Engineer: The target is a PD-(D/E)XK endonuclease-like domain-containing protein from Chloroflexota: MSKRRESPYVWITWVNRLLAGEDYCEWSSWFKANYEGNSYKKEPSNFDTAKWHMEHTALLLKTRQKFEDDGYEVFIQNQNRIRLQGQTAMLSGIPDLIGLSGSTAVVVDVKTGQPSPSHSTQVLIYMYALEKYDSRFSDFSLEGRVVYSDHDVCIPAGSVTENFISNLGGLMRRLSSDVPAVKVPSEQECAFCPITIEDCQERIGSPQVVDEDENLPATRDF

The starting nanobody, numbered sequentially along its chain, is: QVQLVESGGGLVQAGGSLRLSCAASGFTVSENNVYWYRQAPGKEREWVAAILAEDDPTEYADSVKGRFTISRDNAKNTVYLQMNSLKPEDTAVYYCYVLYDREYWGQGTQVTVSA

Here is the predicted structure of the unmutated complex.
């Protein structure tokens, strides 16, 4: 029996695709935000989690070495945990890497799959949380970077705009509402949705095998 | 200082069960991703299971799905691997792992499953 959370809780990778316009079913993220993750059944997955963890870790540690060689002080994974308590919900996530050099901080997310706008959106959310609400970085100019196996995408300081903040705030308010978001079932999104027919009666089709070259976030929530 | 200490390994007959423990210090298991890996003789270390920080999702290698269960006890700062329906191919040294400020591995605990 699914159990309602005492207060809404949002992991950053539950919203990056919605904000980027790659996903449309806000109900899926609403359900995750309002129900405890260990209280409902999840779709079985054929996703090769072992391969993803190996490749992601390898690229992350290579990226760490590159930043250290360039003179950065580097923090990775759990050192970087974000817990931002907003008015209506907690926003949490773990940036893969933060590098410090002088008065510059670089927030880095490592991706082993195909490039996607949601990858930059994820880094923008990290930059927002760290730049605005983390006193450790108040004297730093924050930049972002998405690191792929063969290239990087740079996100300049100041890229967190008022429009981005407004869109994120609107989505967070909708996900924290007592009124569920409307379900938007589709073969594409439901194939990767972990919520079963027991909780989502409009679910379409069977789970798909997740290709690692597709849109994998730094943290996994399927 | 981060440390991981595994225990609970041993010799068991095929079809039996064991429960492994990973006692952690220097970080909070409920706020971090924690993994089990194993390494059989002559083979590379392979991932077995994970319990993730973002609300306790659990993930399993295909070879152990339905037989193994990862869990944690936050009060004891300990992660467990309950291993049921054990097979000879599960024979390995089992390691607890966290990627915190660097990679941390426990010393490992031997699991031996006899036919």
């Amino acid at each position: 029996m699914s159990k309602r959370r005492e207060s809404p809780y949002v992991w950053i990778t539950w919203v990056n695709r919605l904000l980027a316009g790659e996903d449309y079913c806000e109900w899926s993220s609403w359900f995750k935000a309002n129900y405890e993750g260990n209280s409902y059944k999840k779709e079985p997955s054929n996703f090769d989690t072992a391969k993803w963890h190996m490749e992601h870790t390898a690229l992350l540690l290579k990226t760490r070495q590159k930043f250290e060689d360039d003179g950065y002080e580097v923090f990775i994974q759990n050192q970087n945990r974000i817990r931002l308590q907003g008015q209506t919900a907690m926003l949490s996530g773990i940036p893969d890497l933060i590098g410090l050099s002088g008065s510059t901080a670089v927030v880095v997310d490592v991706k082993t799959g195909q490039p996607s706008p949601s990858h930059s959106t994820q880094v923008l959310i990290y930059m927002y949380a760290l730049e605005k609400y983390d006193s450790r970085f108040s004297d730093f100019s924050l930049e972002g970077r998405v690191v792929y196996s063969d290239h990087d995408v740079c996100i300049p300081a100041g890229s967190v705009t008022e429009n981005f903040i407004s869109n994120l705030g609107g989505l967070m308010r909708r996900l924290s509402s007592d009124v569920p978001a409307v379900k938007v079932p589709s073969e594409q999104e439901c194939a990767f949705c972990p919520i079963t027919i027991e909780d989502c009666q409009e679910r379409i089709g069977s789970p798909q095998v997740v290709d690692e070259d597709e849109n994998l976030p730094a943290t996994r929530d399927f | 200082q981060v440390q991981l200490v595994e225990s609970g390994g041993g010799l068991v007959q095929a079809g039996g069960s064991l429960r492994l423990s990973c006692a952690a210090s220097g970080f909070t298991v409920s706020e971090n991703n924690v993994y089990w890996y194993r390494q059989a003789p002559g083979k590379e270390r392979e991932w077995v299971a994970a319990i993730l920080a973002e609300d306790d999702p659990t993930e399993y290698a295909d070879s152990v799905k339905g037989r193994f269960t990862i869990s944690r006890d936050n009060a004891k700062n300990t992660v467990y691997l309950q291993m049921n329906s054990l097979k000879p191919e599960d024979t390995a040294v089992y390691y607890c792992y966290v990627l915190y400020d660097r990679e941390y591995w426990g010393q490992g605990t031997q699991v031996t499953v006899s036919a």

Where does it sit?

Analyst: The binder's CDR2 lies by target R5, W11 and W14, and its CDR1 by N78 and R81. Framework W47 rests against a target helix at T49, A50 and H53, while CDR3 reaches L61, R64 and the stretch around I76. Every structure and binding effect here is computed, not measured.

Engineer: What do Y35→M in CDR1 and A53→F in CDR2 do together?

Analyst: The calculation rates this candidate about level with the start, so neither mutation is kept. Methionine leans on target H53 as tyrosine did. Phenylalanine fills in against target W11, R81 and I94, which alanine only grazed, but binder E54 loses its hydrogen bond to W14. These effects may offset each other.

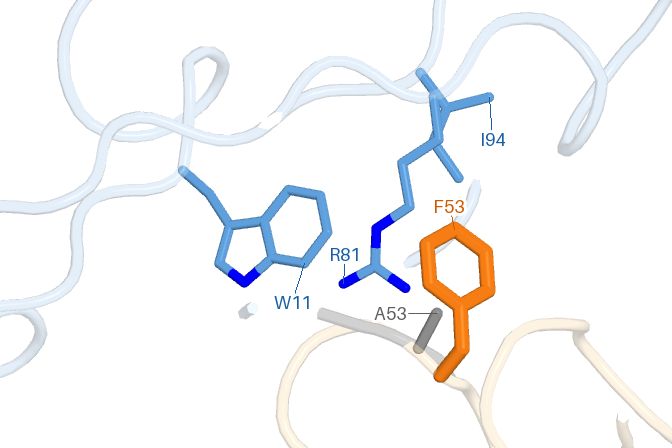
A53→F beside target W11, R81 and I94, with the old side chain gray, the new one orange and target residues blue. Only one of the repeated predictions is pictured each time, with dashes for its possible hydrogen bonds; the text counts only contacts that most of the models share.

Engineer: And L52→W in CDR2 with L99→Q in CDR3?

Analyst: That is a large predicted loss, with the binder no longer reliably placed. L52 had no lasting target contact, while L99 lay against target I76 and Q77. Tryptophan may crowd CDR2, or polar glutamine may suit isoleucine poorly, but the two cannot be separated.

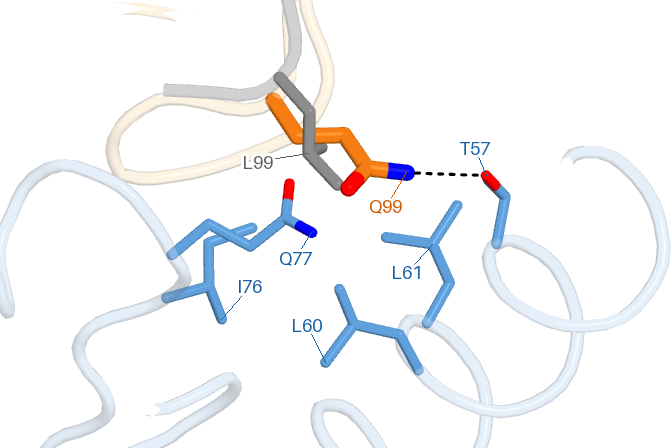
L99→Q with target T57, L60, L61, I76 and Q77.

Engineer: What about E31→D in CDR1 with A53→V?

Analyst: The modelled interface improves, making this the best design so far. Valine settles against target W11, a plausible match of a small hydrophobic group to an aromatic ring. The shorter aspartate gives up E31's backbone hydrogen bond to target R81 and only brushes that area. Elsewhere, binder E54 meets target F222 and binder E59 forms a salt bridge with R220. The credit belongs to the pair.

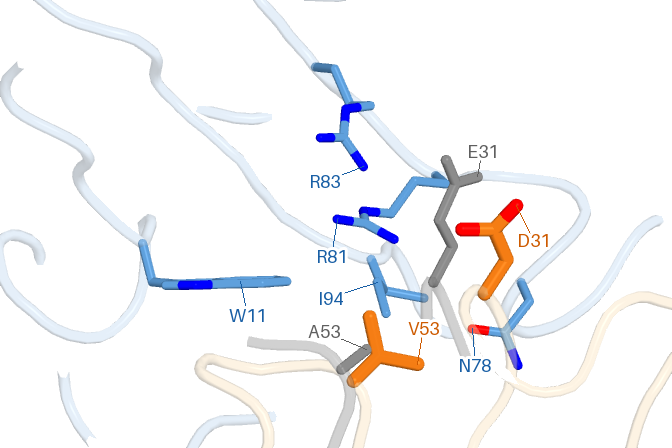
E31→D and A53→V with target W11, N78, R81, R83 and I94.

Engineer: On that design, how do L99→F and D101→G in CDR3 fare?

Analyst: They are strongly disfavored by the calculation. Leucine touched target Q77, and phenylalanine adds T57, L60, L61 and I76, but binder E103 loses L61. Glycine keeps the backbone hydrogen bond to target R64. The ring may displace its neighbors, or glycine may loosen the loop; wider contact alone is evidently not enough.

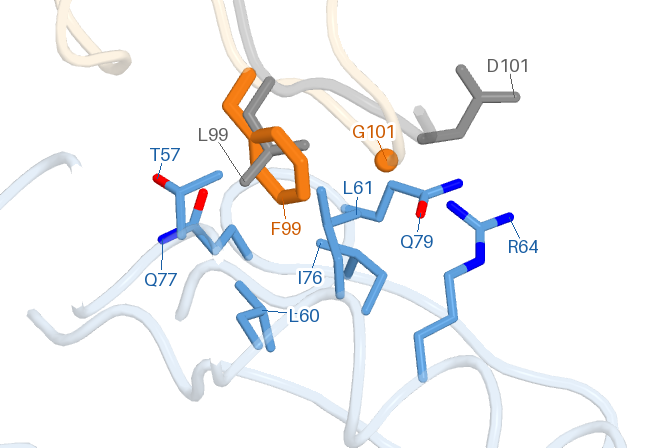
L99→F and D101→G with target T57, L60, L61, R64, I76 and Q77.

Engineer: Suppose CDR2 takes V53→D and E54→M.

Analyst: The modelled interface deteriorates sharply. Aspartate trades valine's contact with target W11 for a salt bridge to R81. Methionine still touches W11, but lacks glutamate's hydrogen bonds to target T13 and W14 and its contact with F222. The salt bridge apparently cannot repay those losses.

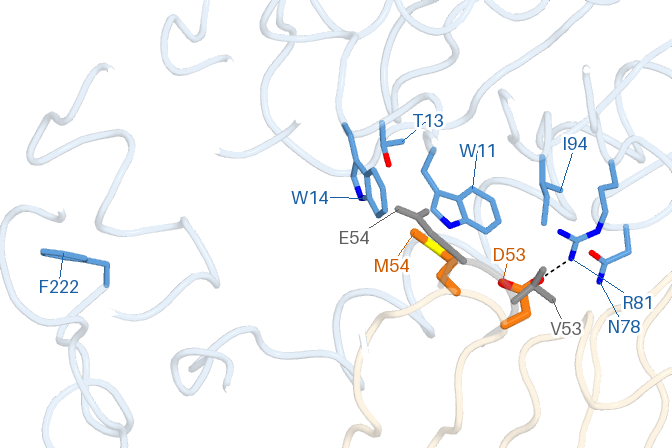
V53→D and E54→M with target W11, T13, W14, R81 and F222.

Engineer: What happens with N32→Y in CDR1 and D101→L?

Analyst: A large loss is predicted, and the complex has no dependable arrangement. N32 sat against target N78 and hydrogen-bonded to it, while D101's backbone bonded to target R64. Tyrosine may be too big for asparagine's place, though leucine could also be responsible.

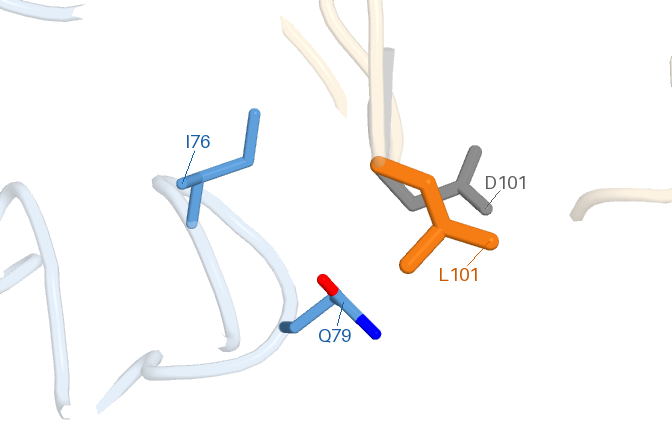
D101→L with target I76 and Q79.

Engineer: And D101→T alone?

Analyst: The prediction hardly moves, so aspartate stays. Threonine only skims target R64, I76 and Q79, without the backbone hydrogen bond. In CDR2, D56 gains contact with target G37, while E54 loses its links to W14 and F222, and D55 parts from W14. The charge at binder position 101 seems dispensable.

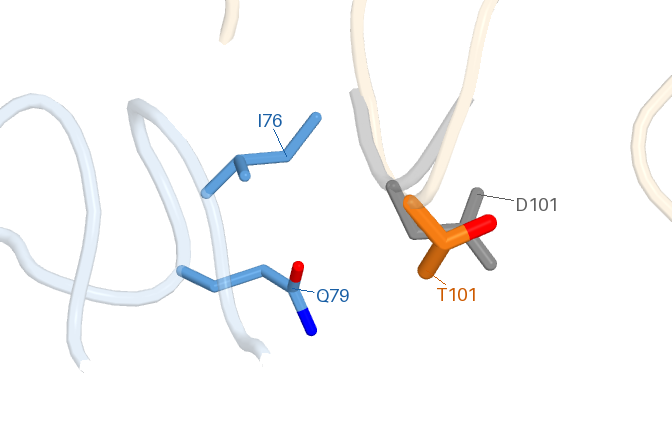
D101→T with target I76 and Q79.

Engineer: What does P57→E do in CDR2?

Analyst: It brings a predicted gain and joins the best design so far. Neither proline nor glutamate holds a steady target contact in this comparison, so contacts do not explain the result. Replacing proline frees the backbone and glutamate adds negative charge, either of which might matter.

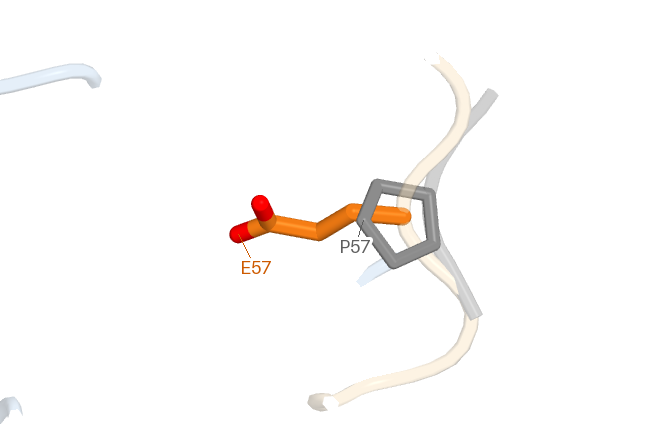
P57→E, with no target residue near enough to be drawn.

Engineer: From there, how about D31→N in CDR1 and Y100→K in CDR3?

Analyst: The calculation favors the pair, and both carry forward in the best design so far. D31, by now in a salt bridge with target R83, gives way to an asparagine whose backbone hydrogen-bonds to N78. Lysine, like tyrosine, stays at the fringe near target I76 and Q79. Binder W47 also gains target M54. The binder may be seated slightly better, though neither mutation can be singled out.

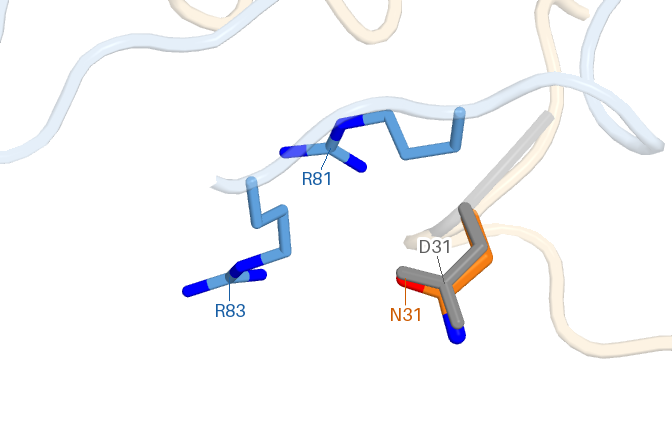
D31→N with target R81 and R83.

Engineer: What comes of E54→L with D101→W?

Analyst: This candidate suffers a large predicted loss. Leucine lies against target W11 and W14 but cannot make glutamate's hydrogen bond to T13. Tryptophan retains the backbone bond to target R64. Binder D55 moves from target W14 toward G37 and N38, V53 leaves W11, and W47 leaves M54. That suggests CDR2 has slipped, although the tryptophan may contribute.

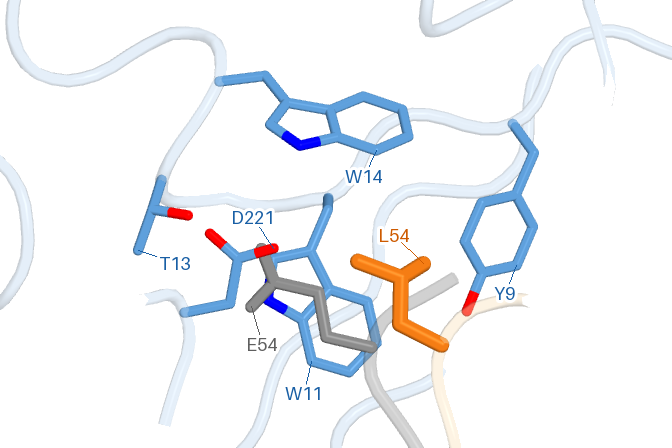
E54→L with target Y9, W11, T13, W14 and D221.

Engineer: And E54→F with D101→G?

Analyst: The calculation disfavors this heavily. Phenylalanine joins target aromatics Y9, W11 and W14, but the T13 hydrogen bond goes, while glycine preserves the backbone bond to R64. Again binder V53 leaves W11 and D55 shifts toward G37, and framework K65 loses its hydrogen bond to target S45. Position 54 seems to need a polar tip despite its aromatic surroundings, though each replacement has come with a second mutation.

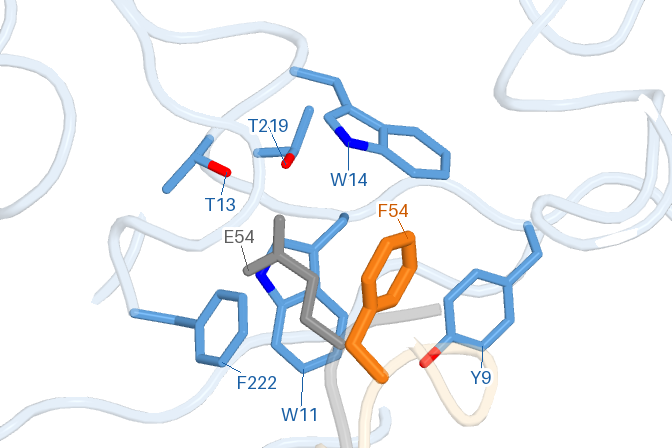
E54→F with target Y9, W11, T13, W14 and F222.

Engineer: How does L99→Y do by itself?

Analyst: The modelled interface deteriorates markedly. Tyrosine keeps target I76 but exchanges Q77 for L61. Binder E103 loses L61, as it did with phenylalanine here, and binder N32 and W47 lose close contact with target N78 and M54 respectively. With only one mutation involved, this is good evidence that the spot prefers leucine to an aromatic ring.

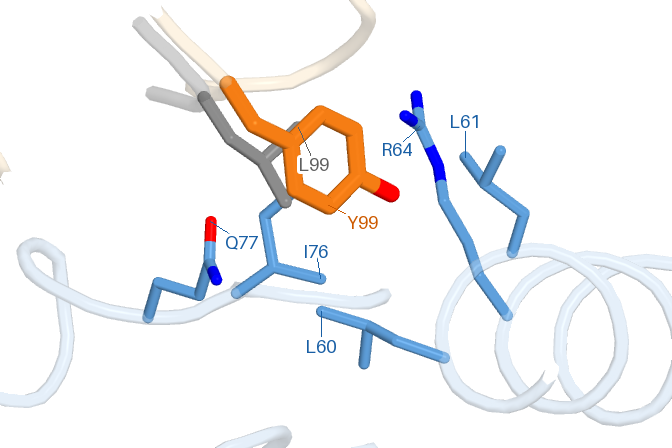
L99→Y with target L60, L61, R64, I76 and Q77.

Engineer: What about E59→Y in CDR2?

Analyst: That gives a predicted loss, though a less severe one. Both side chains rest on target T49, but only glutamate hydrogen-bonds to target H53. Its carboxylate probably suits the histidine in a way the longer, rigid tyrosine cannot copy.

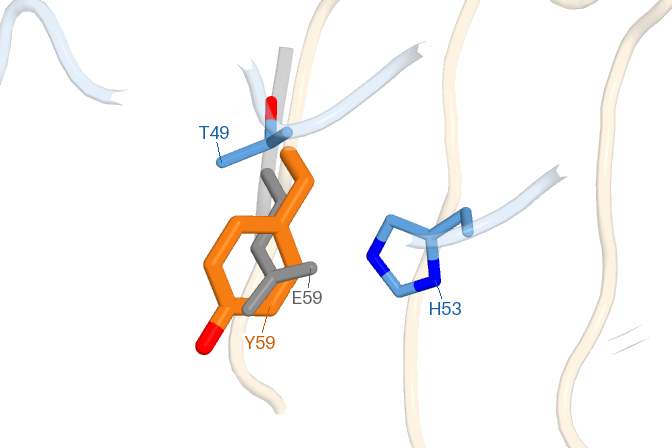
E59→Y with target T49 and H53.

Engineer: And R102→Y in CDR3?

Analyst: It is essentially neutral in the calculation and is not adopted. Tyrosine lies against target R64, which arginine scarcely reached, while binder V53 swaps target W11 for R81. Replacing a like charge near R64 with a ring looks chemically reasonable, but the shift in CDR2 may cancel any benefit.

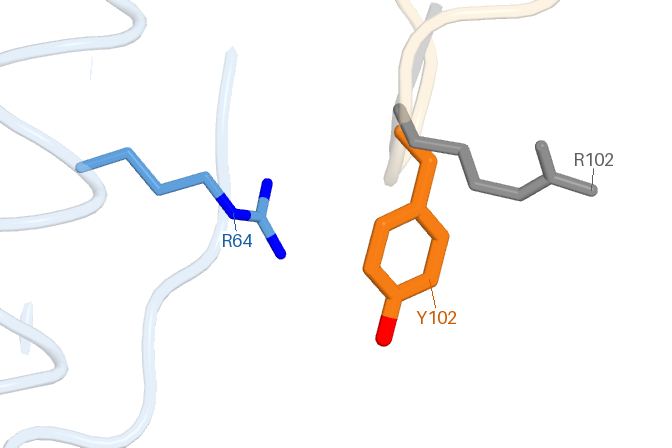
R102→Y with target R64.

Engineer: What if CDR2 takes V53→A and D55→G?

Analyst: The predicted loss is large, and the binder's position becomes uncertain. V53 nestled against target W11 and I94, while D55 formed a salt bridge with R5 and touched W14. The starting design had a defined interface with alanine at 53, so suspicion leans toward losing the aspartate, but that mutation is not isolated.

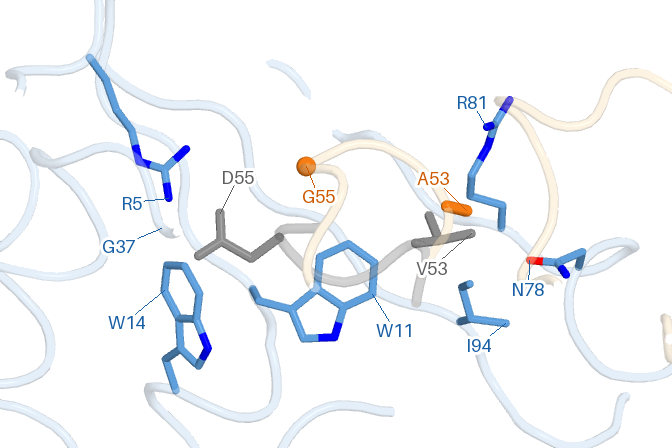
V53→A and D55→G with target R5, W11, W14, R81 and I94.

Engineer: How does D101→T fare on the current design?

Analyst: The modelled outcome is about unchanged, and aspartate remains. This time threonine keeps the backbone hydrogen bond to target R64, while binder Y35 loses target H53 and L99 loses Q77. A bond made by the backbone need not depend on the side chain, which may explain the tolerance.

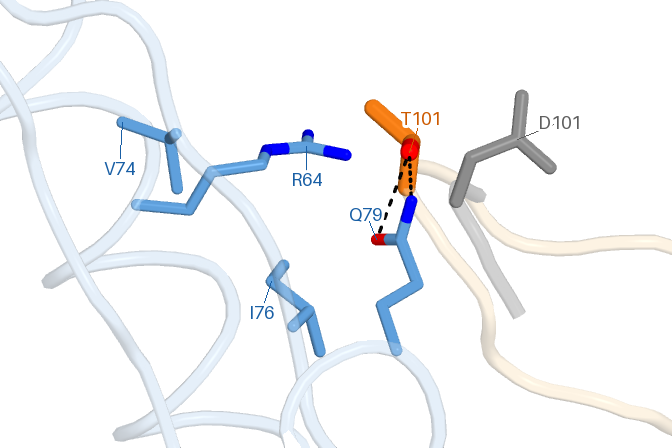
D101→T with target R64, V74, I76 and Q79.

Engineer: Which design comes out best overall?

Analyst: The one carrying E31→N, A53→V, P57→E and Y100→K relative to the start: QVQLVESGGGLVQAGGSLRLSCAASGFTVSNNNVYWYRQAPGKEREWVAAILVEDDETEYADSVKGRFTISRDNAKNTVYLQMNSLKPEDTAVYYCYVLKDREYWGQGTQVTVSA

It is predicted to be far better than the starting nanobody, with a confidently modelled interface. Here binder E57 forms a salt bridge with target K42, a possible reason for its benefit that was not apparent when it was introduced.

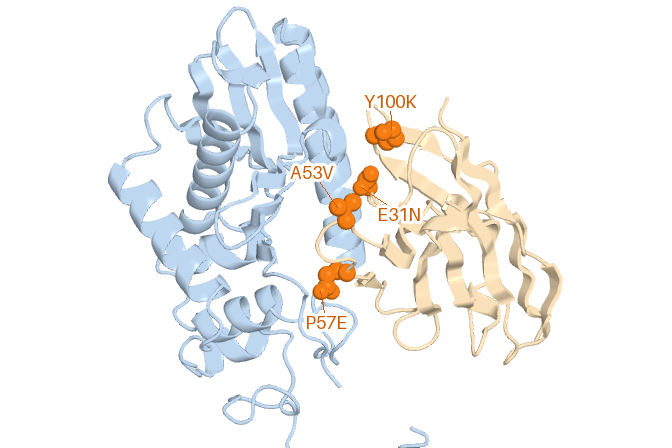
The whole final complex, with the target pale blue, the binder pale orange and side chains that differ from the start as orange spheres.

Engineer: So what does this target want from a binder?

Analyst: The predictions favor a largely acidic CDR2: E54 hydrogen-bonding to target T13, D55 pairing with R5, E57 near K42 and E59 bonding to H53. Beside these, they favor a compact hydrophobic V53 against target W11 and I94. Binder W47 and Y35 supply aromatic contact with the helix around target H53, and asparagines 31 and 32 meet target N78. In CDR3, leucine fits position 99 against target I76 and Q77, and the backbone at 101 meets R64, with aspartate or threonine about equally acceptable.

The calculations argue most directly against tyrosine at binder position 99 or 59. On evidence from paired mutations, they also discourage hydrophobic residues at 54, aspartate at 53, glycine at 55, and glycine or bulky hydrophobic residues at 101. Extra bulk or a new salt bridge is not reliably favored when existing contacts are lost along the way.